The starting design is an antibody Fv that sits against a largely helical face of its target, a Bacteroidota nucleotidyl transferase of the AbiEii/AbiGii toxin family. All structures and outcomes here are computed predictions, and real binding may differ.

Target: MTRCFVLSDLFAGKMHALVFRNWKSRVKGRDWYDFEWYVRNGTELNFDHLQERIRQFDGLELNKEQFIEKLKERLAHTDINAVKRDVQRFVVNPEELEIWSNDYFLQVADMIRFK

Starting design: VH: EVQLVESGGGLVQPGGSLRLSCAASGFDFNRFPMNWVRQAPGKGLEWVGEIRLKVQDYTTHYAESVKGRFTISRDDSKNSLYLQMNSLKTEDTAVYYCARDIALLSKPSSRAISLYPWGQGTTVTVSS VL: DIVMTQTPLSLSVTPGQPASISCKSSQSLLSSDGKTYLNWVLQKPGQSPQRLIYEASNRASGVPDRFSGSGSGTDFTLKISRVEAEDVGVYYCMQSLSNPTFGQGTKLEIK

Backbone model:
């Protein structure tokens, strides 16, 4: 049986990448774009799937609140201008980036819905 | 290219009803809040109302001048925005524009609204 | 509702000269997030409105750098450093701290 990809699982994979991927010299703006995309799409985050990835790859056990705090820490402290520069190369409608700020993405995080 | 096209304007008597449509293309309609703005003949712009995303429960807000008489709705599967106007008054005579808000908002009172693009407008005339 | 008051309501400018438009709000447009929710919009003759400035001082994409916005609290200014023929139209300020409201508009004409 071929397993179909479920958006809530894909969102979990992106959230894992956004929070735990190590970006010493370069941010991956695509992860921020996809995060906003999933939230605007109304996609529910499969936290069980996310928690499994965190346990397997990072050796951590986080509840929802702890994950959100880690997410917000990353969103607040990343250079948003570096994020915008990285994503500009593939955005069809660059006016969408005008409202991007660290505070804006903290608001996007407040809109996450869990499965 | 991002486009918005309004339709459904016309002549209507006071107390009547009219439904305006706004057809969207060139962007993922379901990901953006939408607004109606109007302009009476020879006058300035007046915001009419907004409708937010499915993730925001399609919450709507209205200018006080239209509250209770106008209803904004959207059909994301048809890329369409609607304005149902009931109990029309002569002061509702205007060109009605739809406009896309490029911001995603979590709070009603703290938002960066950037209305782009605007449609070409559709004319509503309310007279006896 | 937050009342927006523009001055002047009409402005006639020689091409190449600067222009300045004032907008006052009935209350502060500074939000608790530290941003000021004041926008400028241009409606050229026979056209739909188009955006110019958001968050008091940020130019929208594609807006020439001769346009600049400034101000804070309740007092705001739109400046055009050198007016060109294509700048004619009606300029509106708009607050978006709450349900949006517009100023009365300032009609810019060329002498």
């Amino acid at each position: 049986m071929t397993r179909c990809f479920v958006l809530s699982d894909l969102f979990a994979g992106k959230m894992h990448a956004l929070v735990f991927r190590n970006w010493k010299s370069r941010v991956k703006g695509r992860d921020w774009y996809d995060f906003e995309w999933y939230v605007r799409n109304g996609t529910e985050l499969n936290f069980d799937h996310l928690q499994e990835r965190i346990r397997q790859f990072d050796g951590l056990e986080l509840n929802k609140e702890q994950f959100i705090e880690k997410l917000k820490e990353r969103l607040a402290h990343t250079d948003i201008n570096a994020v915008k520069r990285d994503v500009q190369r593939f955005v069809v409608n660059p006016e969408e980036l005008e409202i991007w700020s660290n505070d804006y993405f903290l608001q996007v995080a407040d809109m996450i819905r869990f499965k | 290219e991002v486009q918005l096209v309004e339709s459904g304007g016309g002549l209507v008597q006071p107390g009547g009803s009219l439904r305006l449509s706004c057809a969207a293309s060139g962007f993922d309609f379901n990901r953006f809040p939408m607004n109606w703005v109007r302009q009476a003949p020879g006058k300035g712009l007046e915001w009419v109302g907004e409708i937010r995303l499915k993730v925001q429960d399609y919450t709507t807000h209205y200018a006080e001048s239209v509250k209770g008489r106008f209803t904004i709705s959207r059909d994301d599967s048809k890329n369409s925005l609607y304005l149902q106007m009931n109990s029309l008054k002569t002061e509702d005579t205007a060109v009605y524009y739809c406009a896309r808000d490029i911001a995603l908002l979590s709070k009603p009172s703290s938002r960066a609204i950037s209305l782009y693009p605007w449609g070409q407008g559709t004319t509503v005339t309310v007279s006896s | 509702d937050i009342v927006m008051t523009q001055t002047p309501l009409s402005l006639s400018v020689t091409p190449g000269q600067p222009a300045s438009i004032s907008c006052k709000s009935s209350q502060s447009l500074l939000s608790s997030d530290g941003k000021t929710y004041l926008n400028w919009v241009l409606q050229k003759p026979g056209q739909s409105p188009q955006r110019l400035i958001y968050e008091a001082s940020n130019r929208a994409s594609g807006v020439p750098d001769r346009f600049s916005g400034s101000g804070s609290g309740t007092d705001f200014t739109l400046k055009i450093s050198r007016v060109e023929a294509e700048d004619v139209g009606v300029y509106y300020c708009m607050q978006s701290l709450s349900n949006p409201t517009f100023g009365q508009g300032t009609k810019l004409e060329i002498k």

Numbering is sequential along each chain. Binder residues are marked HC (heavy chain) or LC (light chain), and unmarked residues are the target's. HC R31, HC L53 and HC L104 converge on R40. HC R100 forms a salt bridge with E95, and LC R51 forms another with E98. Each variant is compared with the template, the best design so far.

Computationally, the binder carrying HC I102R/L104T binds less favorably than the template. HC I102 lay against E95, and HC L104 against R40, Y104 and M111. The variant cannot be placed reliably. Losing hydrophobic surface is a plausible cause, though the edits cannot be separated.

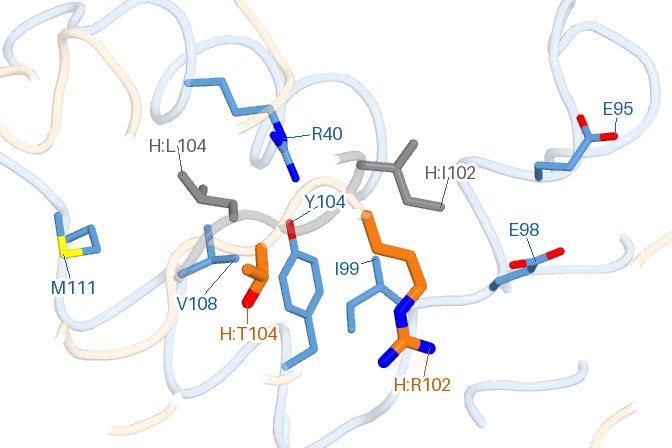
HC I102R/L104T, with old side chains gray, new ones orange and target residues, including R40, E95, Y104 and M111, blue. Dashes in these pictures mark polar contacts in a single prediction; a bond that most other predictions lack is treated as absent in the text.

Against the target, HC N30F/LC K35R makes for a better predicted binder. The asparagine only grazed R40 and N41, whereas the phenylalanine packs against W37 and N41. LC R35 keeps the lysine's hydrogen bond to S101 and adds one to the I99 backbone. Elsewhere, the backbones of HC G26 and HC A103 gain hydrogen bonds to N93 and R40 respectively, while HC D57 loses its salt bridge to R113. Both edits enter the template.

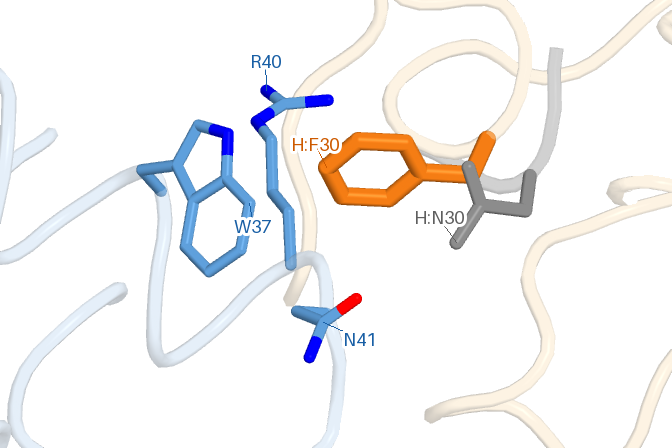
HC N30F beside target W37, R40 and N41.

The HC F30Y variant, modelled with the target, is seemingly a weaker binder. Tyrosine hydrogen-bonds to N41 but gives up W37, and neighbouring HC R31 loses salt bridges to E36 and E96. The hydroxyl may draw the ring away from a better nonpolar fit.

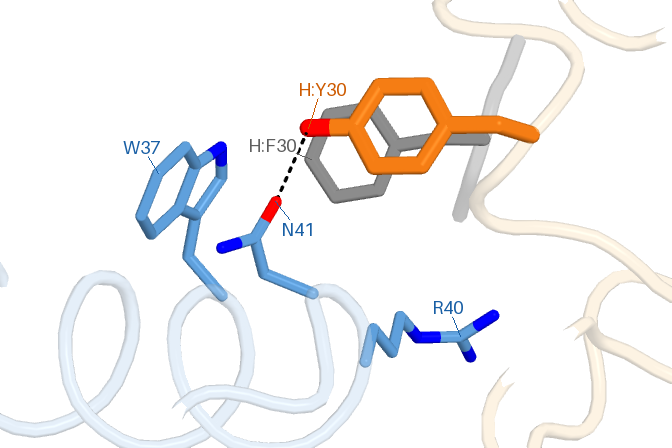
HC F30Y beside target W37, R40 and N41.

Computationally, HC G26S/R100S binds far less favorably than the template. The glycine backbone bonded to N93 and the arginine paired with E95, but the variant has no dependable placement. Serine cannot replace that charge and may restrict the backbone where glycine was, so either edit could be responsible.

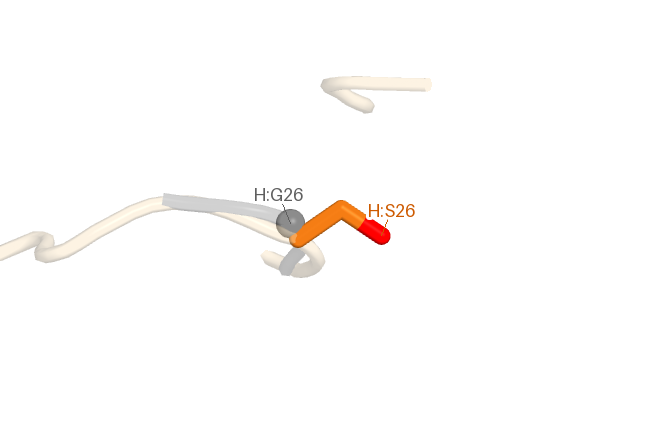
HC G26S laid onto the template's pose, with no target residue near enough to draw.

HC K107S makes for an essentially unchanged binder in the prediction. Neither side chain holds a steady contact with the target, although HC I102 slips off E95. The template keeps lysine.

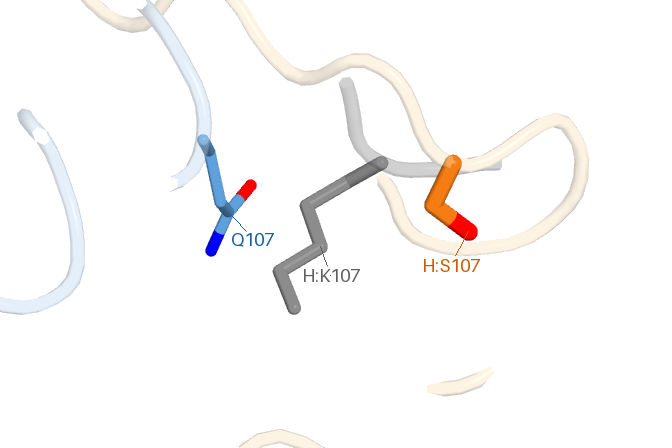
HC K107S near target Q107.

Modelled in complex, HC R31Y/A103W seems a far weaker binder. HC R31 bridged E36 and E96 and hydrogen-bonded to Y33, while the HC A103 backbone bonded to R40. With no trustworthy pose to inspect, the lost charge and the tryptophan's bulk are both suspects.

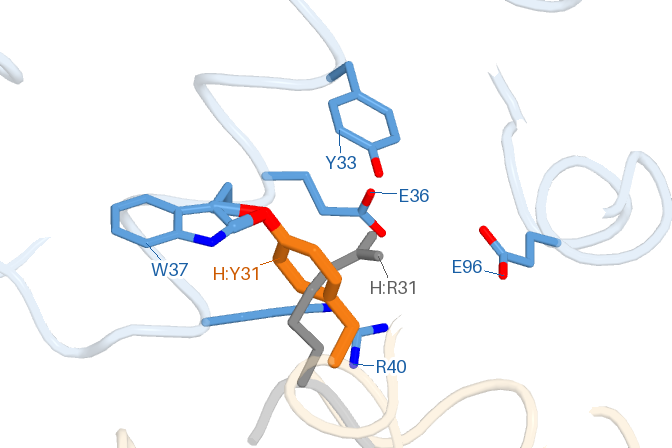
HC R31Y among target Y33, E36, W37, R40 and E96.

Computationally, HC F32Y/S106D binds comparably to the template. Tyrosine keeps the ring against E96 and adds a hydrogen bond to it. The aspartate merely brushes Q107 and M111, much as serine brushed Q107. Neither edit is kept.

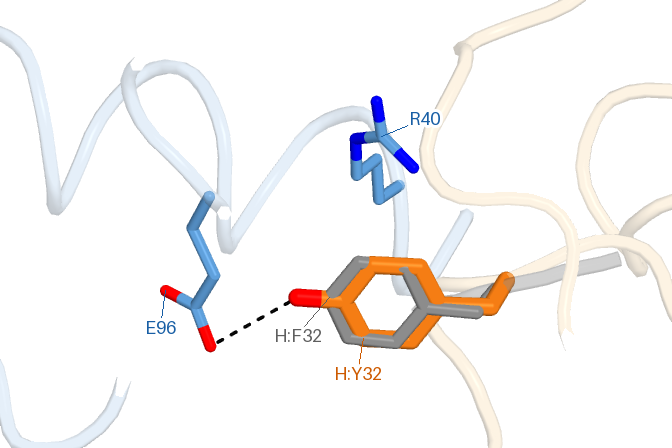
HC F32Y beside target R40 and E96.

Against the target, HC K107S/LC R35K leaves predicted binding about the same. HC position 107 again has no stable partner, and the restored LC lysine lacks the arginine's bonds to I99 and S101. Those bonds appear dispensable, which suggests that HC N30F supplied most of the earlier gain. The template stands.

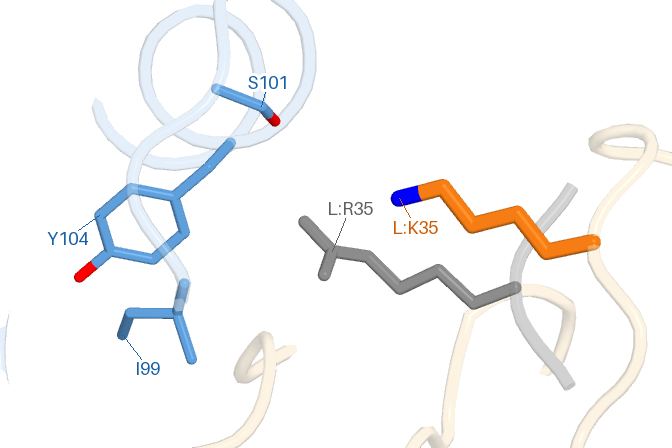
LC R35K near target I99, S101 and Y104.

The modelled HC V55L/P108K variant is seemingly a stronger binder. Leucine retains the valine's contact with G42 but loses those with M111 and R113, and neither residue at HC position 108 steadily touches the target. The gains are nearby: HC L105 reaches V39, and HC K107 settles against D110 and M111. Removing proline may let the loop adjust, but no variant isolates this. Both edits are carried forward.

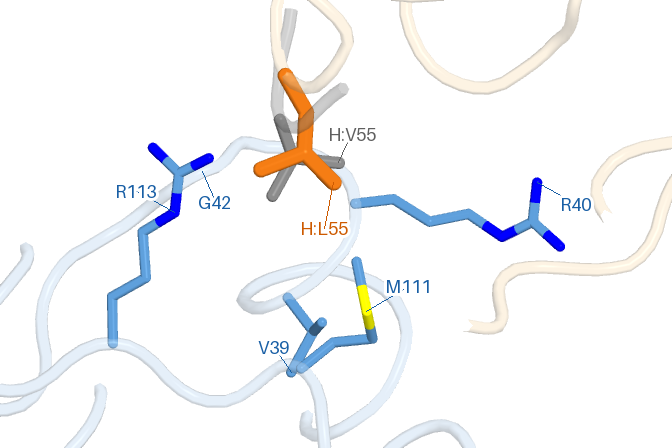
HC V55L with target V39, R40, G42, M111 and R113.

Computationally, HC D28M/F30T binds far less favorably than the template. Methionine, like the aspartate before it, only skims W37, while threonine loses the phenylalanine's packing against W37 and N41. The missing ring is the likelier cause.

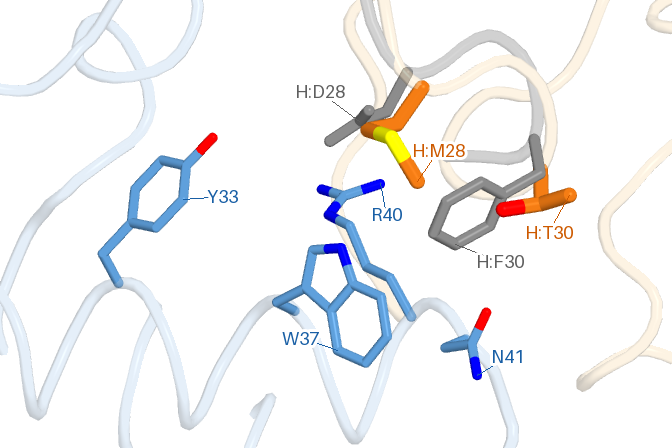
HC D28M/F30T with target Y33, W37, R40 and N41.

HC F30V/K107Y makes for a worse predicted binder. Valine is hydrophobic but apparently too short to cover W37, and it scarcely reaches R40 and N41. Tyrosine also drops the lysine's contacts with D110 and M111, so both edits may contribute.

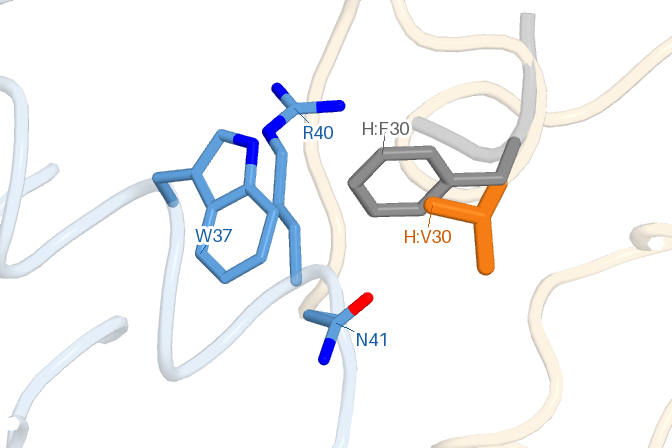
HC F30V beside target W37, R40 and N41.

Modelled with the target, HC F30Q/S106A seems a weaker binder. Glutamine fails to replace the ring against W37, and alanine removes a hydrogen bond that serine now makes to Q107. HC R31 also loses its salt bridges, as it did with HC F30Y.

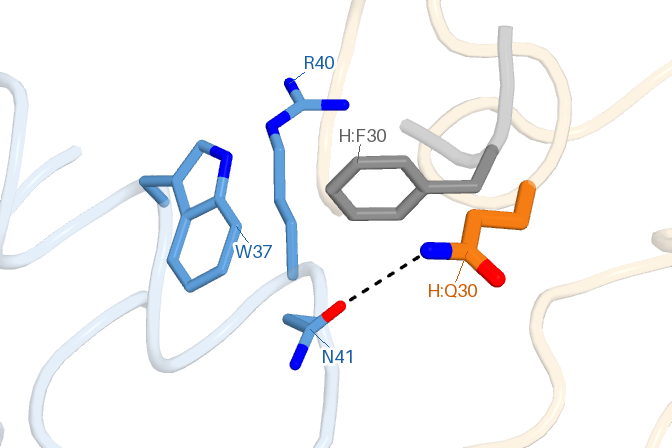
HC F30Q beside target W37, R40 and N41.

Computationally, the binder carrying HC F32D binds far more favorably than the template. Phenylalanine rested against E96, whereas aspartate forms a salt bridge with R40. Since R40 lies close to the equally positive HC R31, the carboxylate probably also eases their repulsion, which neither phenylalanine nor tyrosine could do as well. HC R100 and HC I102 gain packing against E95, and HC I113 against E98, although HC R31 loses its bond to Y33. The edit joins the template.

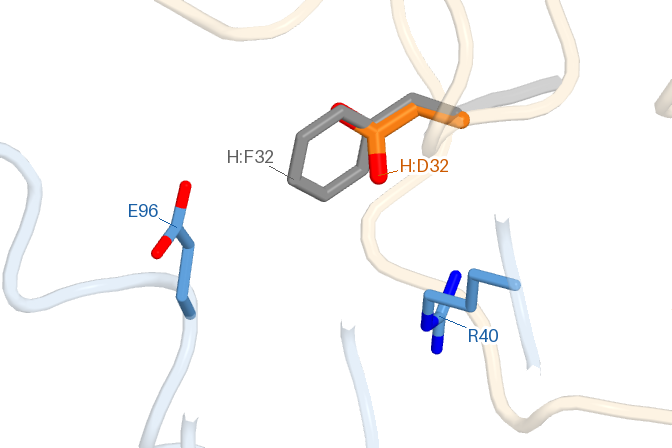
HC F32D beside target R40 and E96.

Against the target, HC D28M/R100K is predicted to make a worse binder. HC D28 now hydrogen-bonds to W37, and methionine trades that bond for packing. Lysine keeps the arginine's charge yet loses hold of E95, suggesting that the guanidinium's reach and shape matter. The cost cannot be divided between the edits.

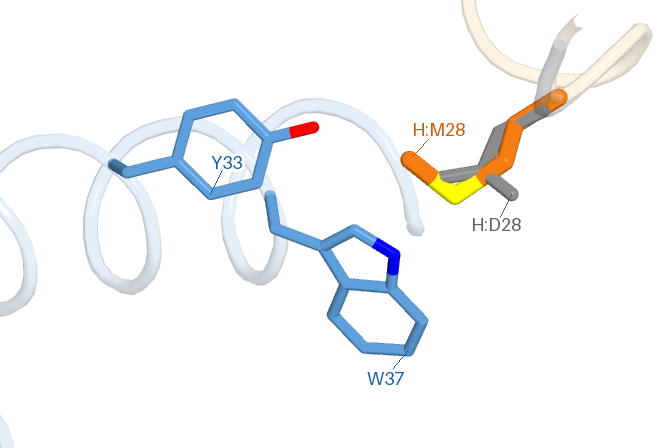
HC D28M beside target Y33 and W37.

The HC R31Y/L55Y variant, as modelled, is seemingly a far weaker binder. The arginine paired with E36 and E96, and the leucine lay against M111. No convincing pose emerges. Both variants containing HC R31Y behave this way, which points to the arginine, though each carries a second edit.

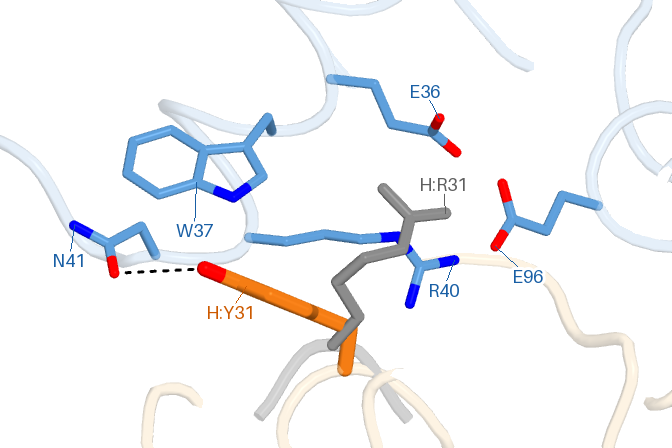
HC R31Y among target E36, W37, R40, N41 and E96.

Computationally, HC L53Q/L105W binds far less favorably than the template. HC position 53 only grazes R40 either way. Tryptophan covers the same patch as HC L105 (V39, R40, Y104, V108 and M111) and adds a hydrogen bond to Y104. However, HC F30 comes off W37 and N41, and HC A103 loses its backbone bond to R40. The larger ring may prop the interface open.

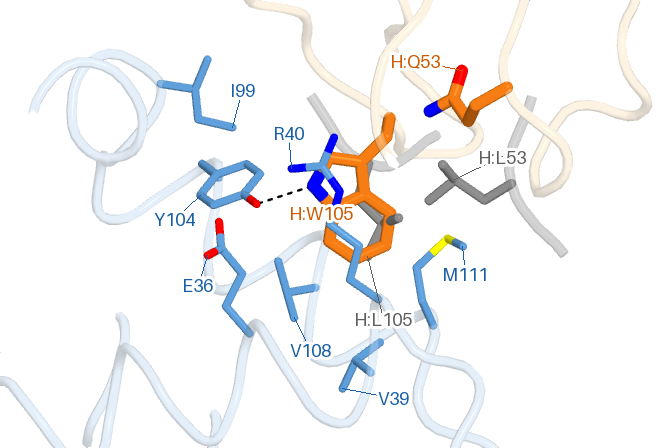
HC L53Q/L105W with target residues including V39, R40, Y104, V108 and M111.

HC L104I/LC Y54L makes for a binder of about the same predicted strength. Isoleucine sits against I99 and Y104 as leucine did, while LC L54 largely loses the tyrosine's contact with E98. Both edits seem tolerated, and neither is kept.

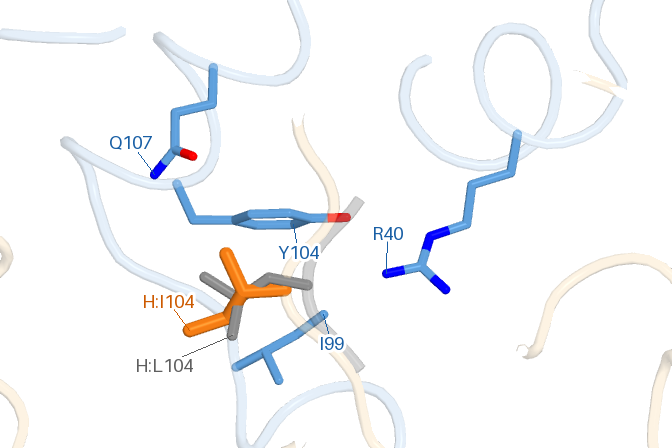
HC L104I with target R40, I99, Y104 and Q107.

The best design overall carries HC N30F/F32D/V55L/P108K and LC K35R. Its interface is confidently modelled, and it is predicted to bind far better than the start.

Final design: VH: EVQLVESGGGLVQPGGSLRLSCAASGFDFFRDPMNWVRQAPGKGLEWVGEIRLKLQDYTTHYAESVKGRFTISRDDSKNSLYLQMNSLKTEDTAVYYCARDIALLSKKSSRAISLYPWGQGTTVTVSS VL: DIVMTQTPLSLSVTPGQPASISCKSSQSLLSSDGRTYLNWVLQKPGQSPQRLIYEASNRASGVPDRFSGSGSGTDFTLKISRVEAEDVGVYYCMQSLSNPTFGQGTKLEIK

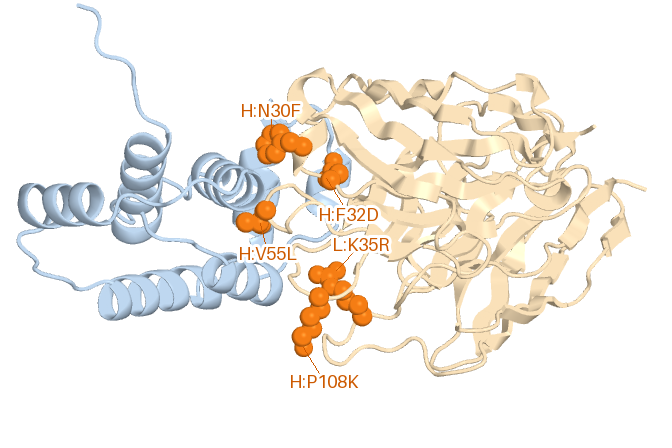
The final complex, target pale blue and binder pale orange, with side chains that differ from the start as orange spheres.

The predictions favor a binder built around target R40 and its neighbours. In the first heavy-chain loop, they favor phenylalanine at HC 30 against W37 and N41, arginine at HC 31 to bridge E36 and E96, and aspartate at HC 32 to pair with R40. Single edits support the phenylalanine and aspartate directly. With less certainty, paired edits point to arginine at HC 100 for E95 and medium-sized aliphatic side chains at HC 102, HC 104 and HC 105, the latter two covering the hydrophobic surface around Y104.

The contacts of LC 35 and LC 54 appear to matter less. The changes to avoid are smaller or more polar residues at HC 30, loss of either heavy-chain arginine, and probably extra bulk at HC 103 or HC 105. An added hydrogen bond is not expected to help if it costs the packing against W37.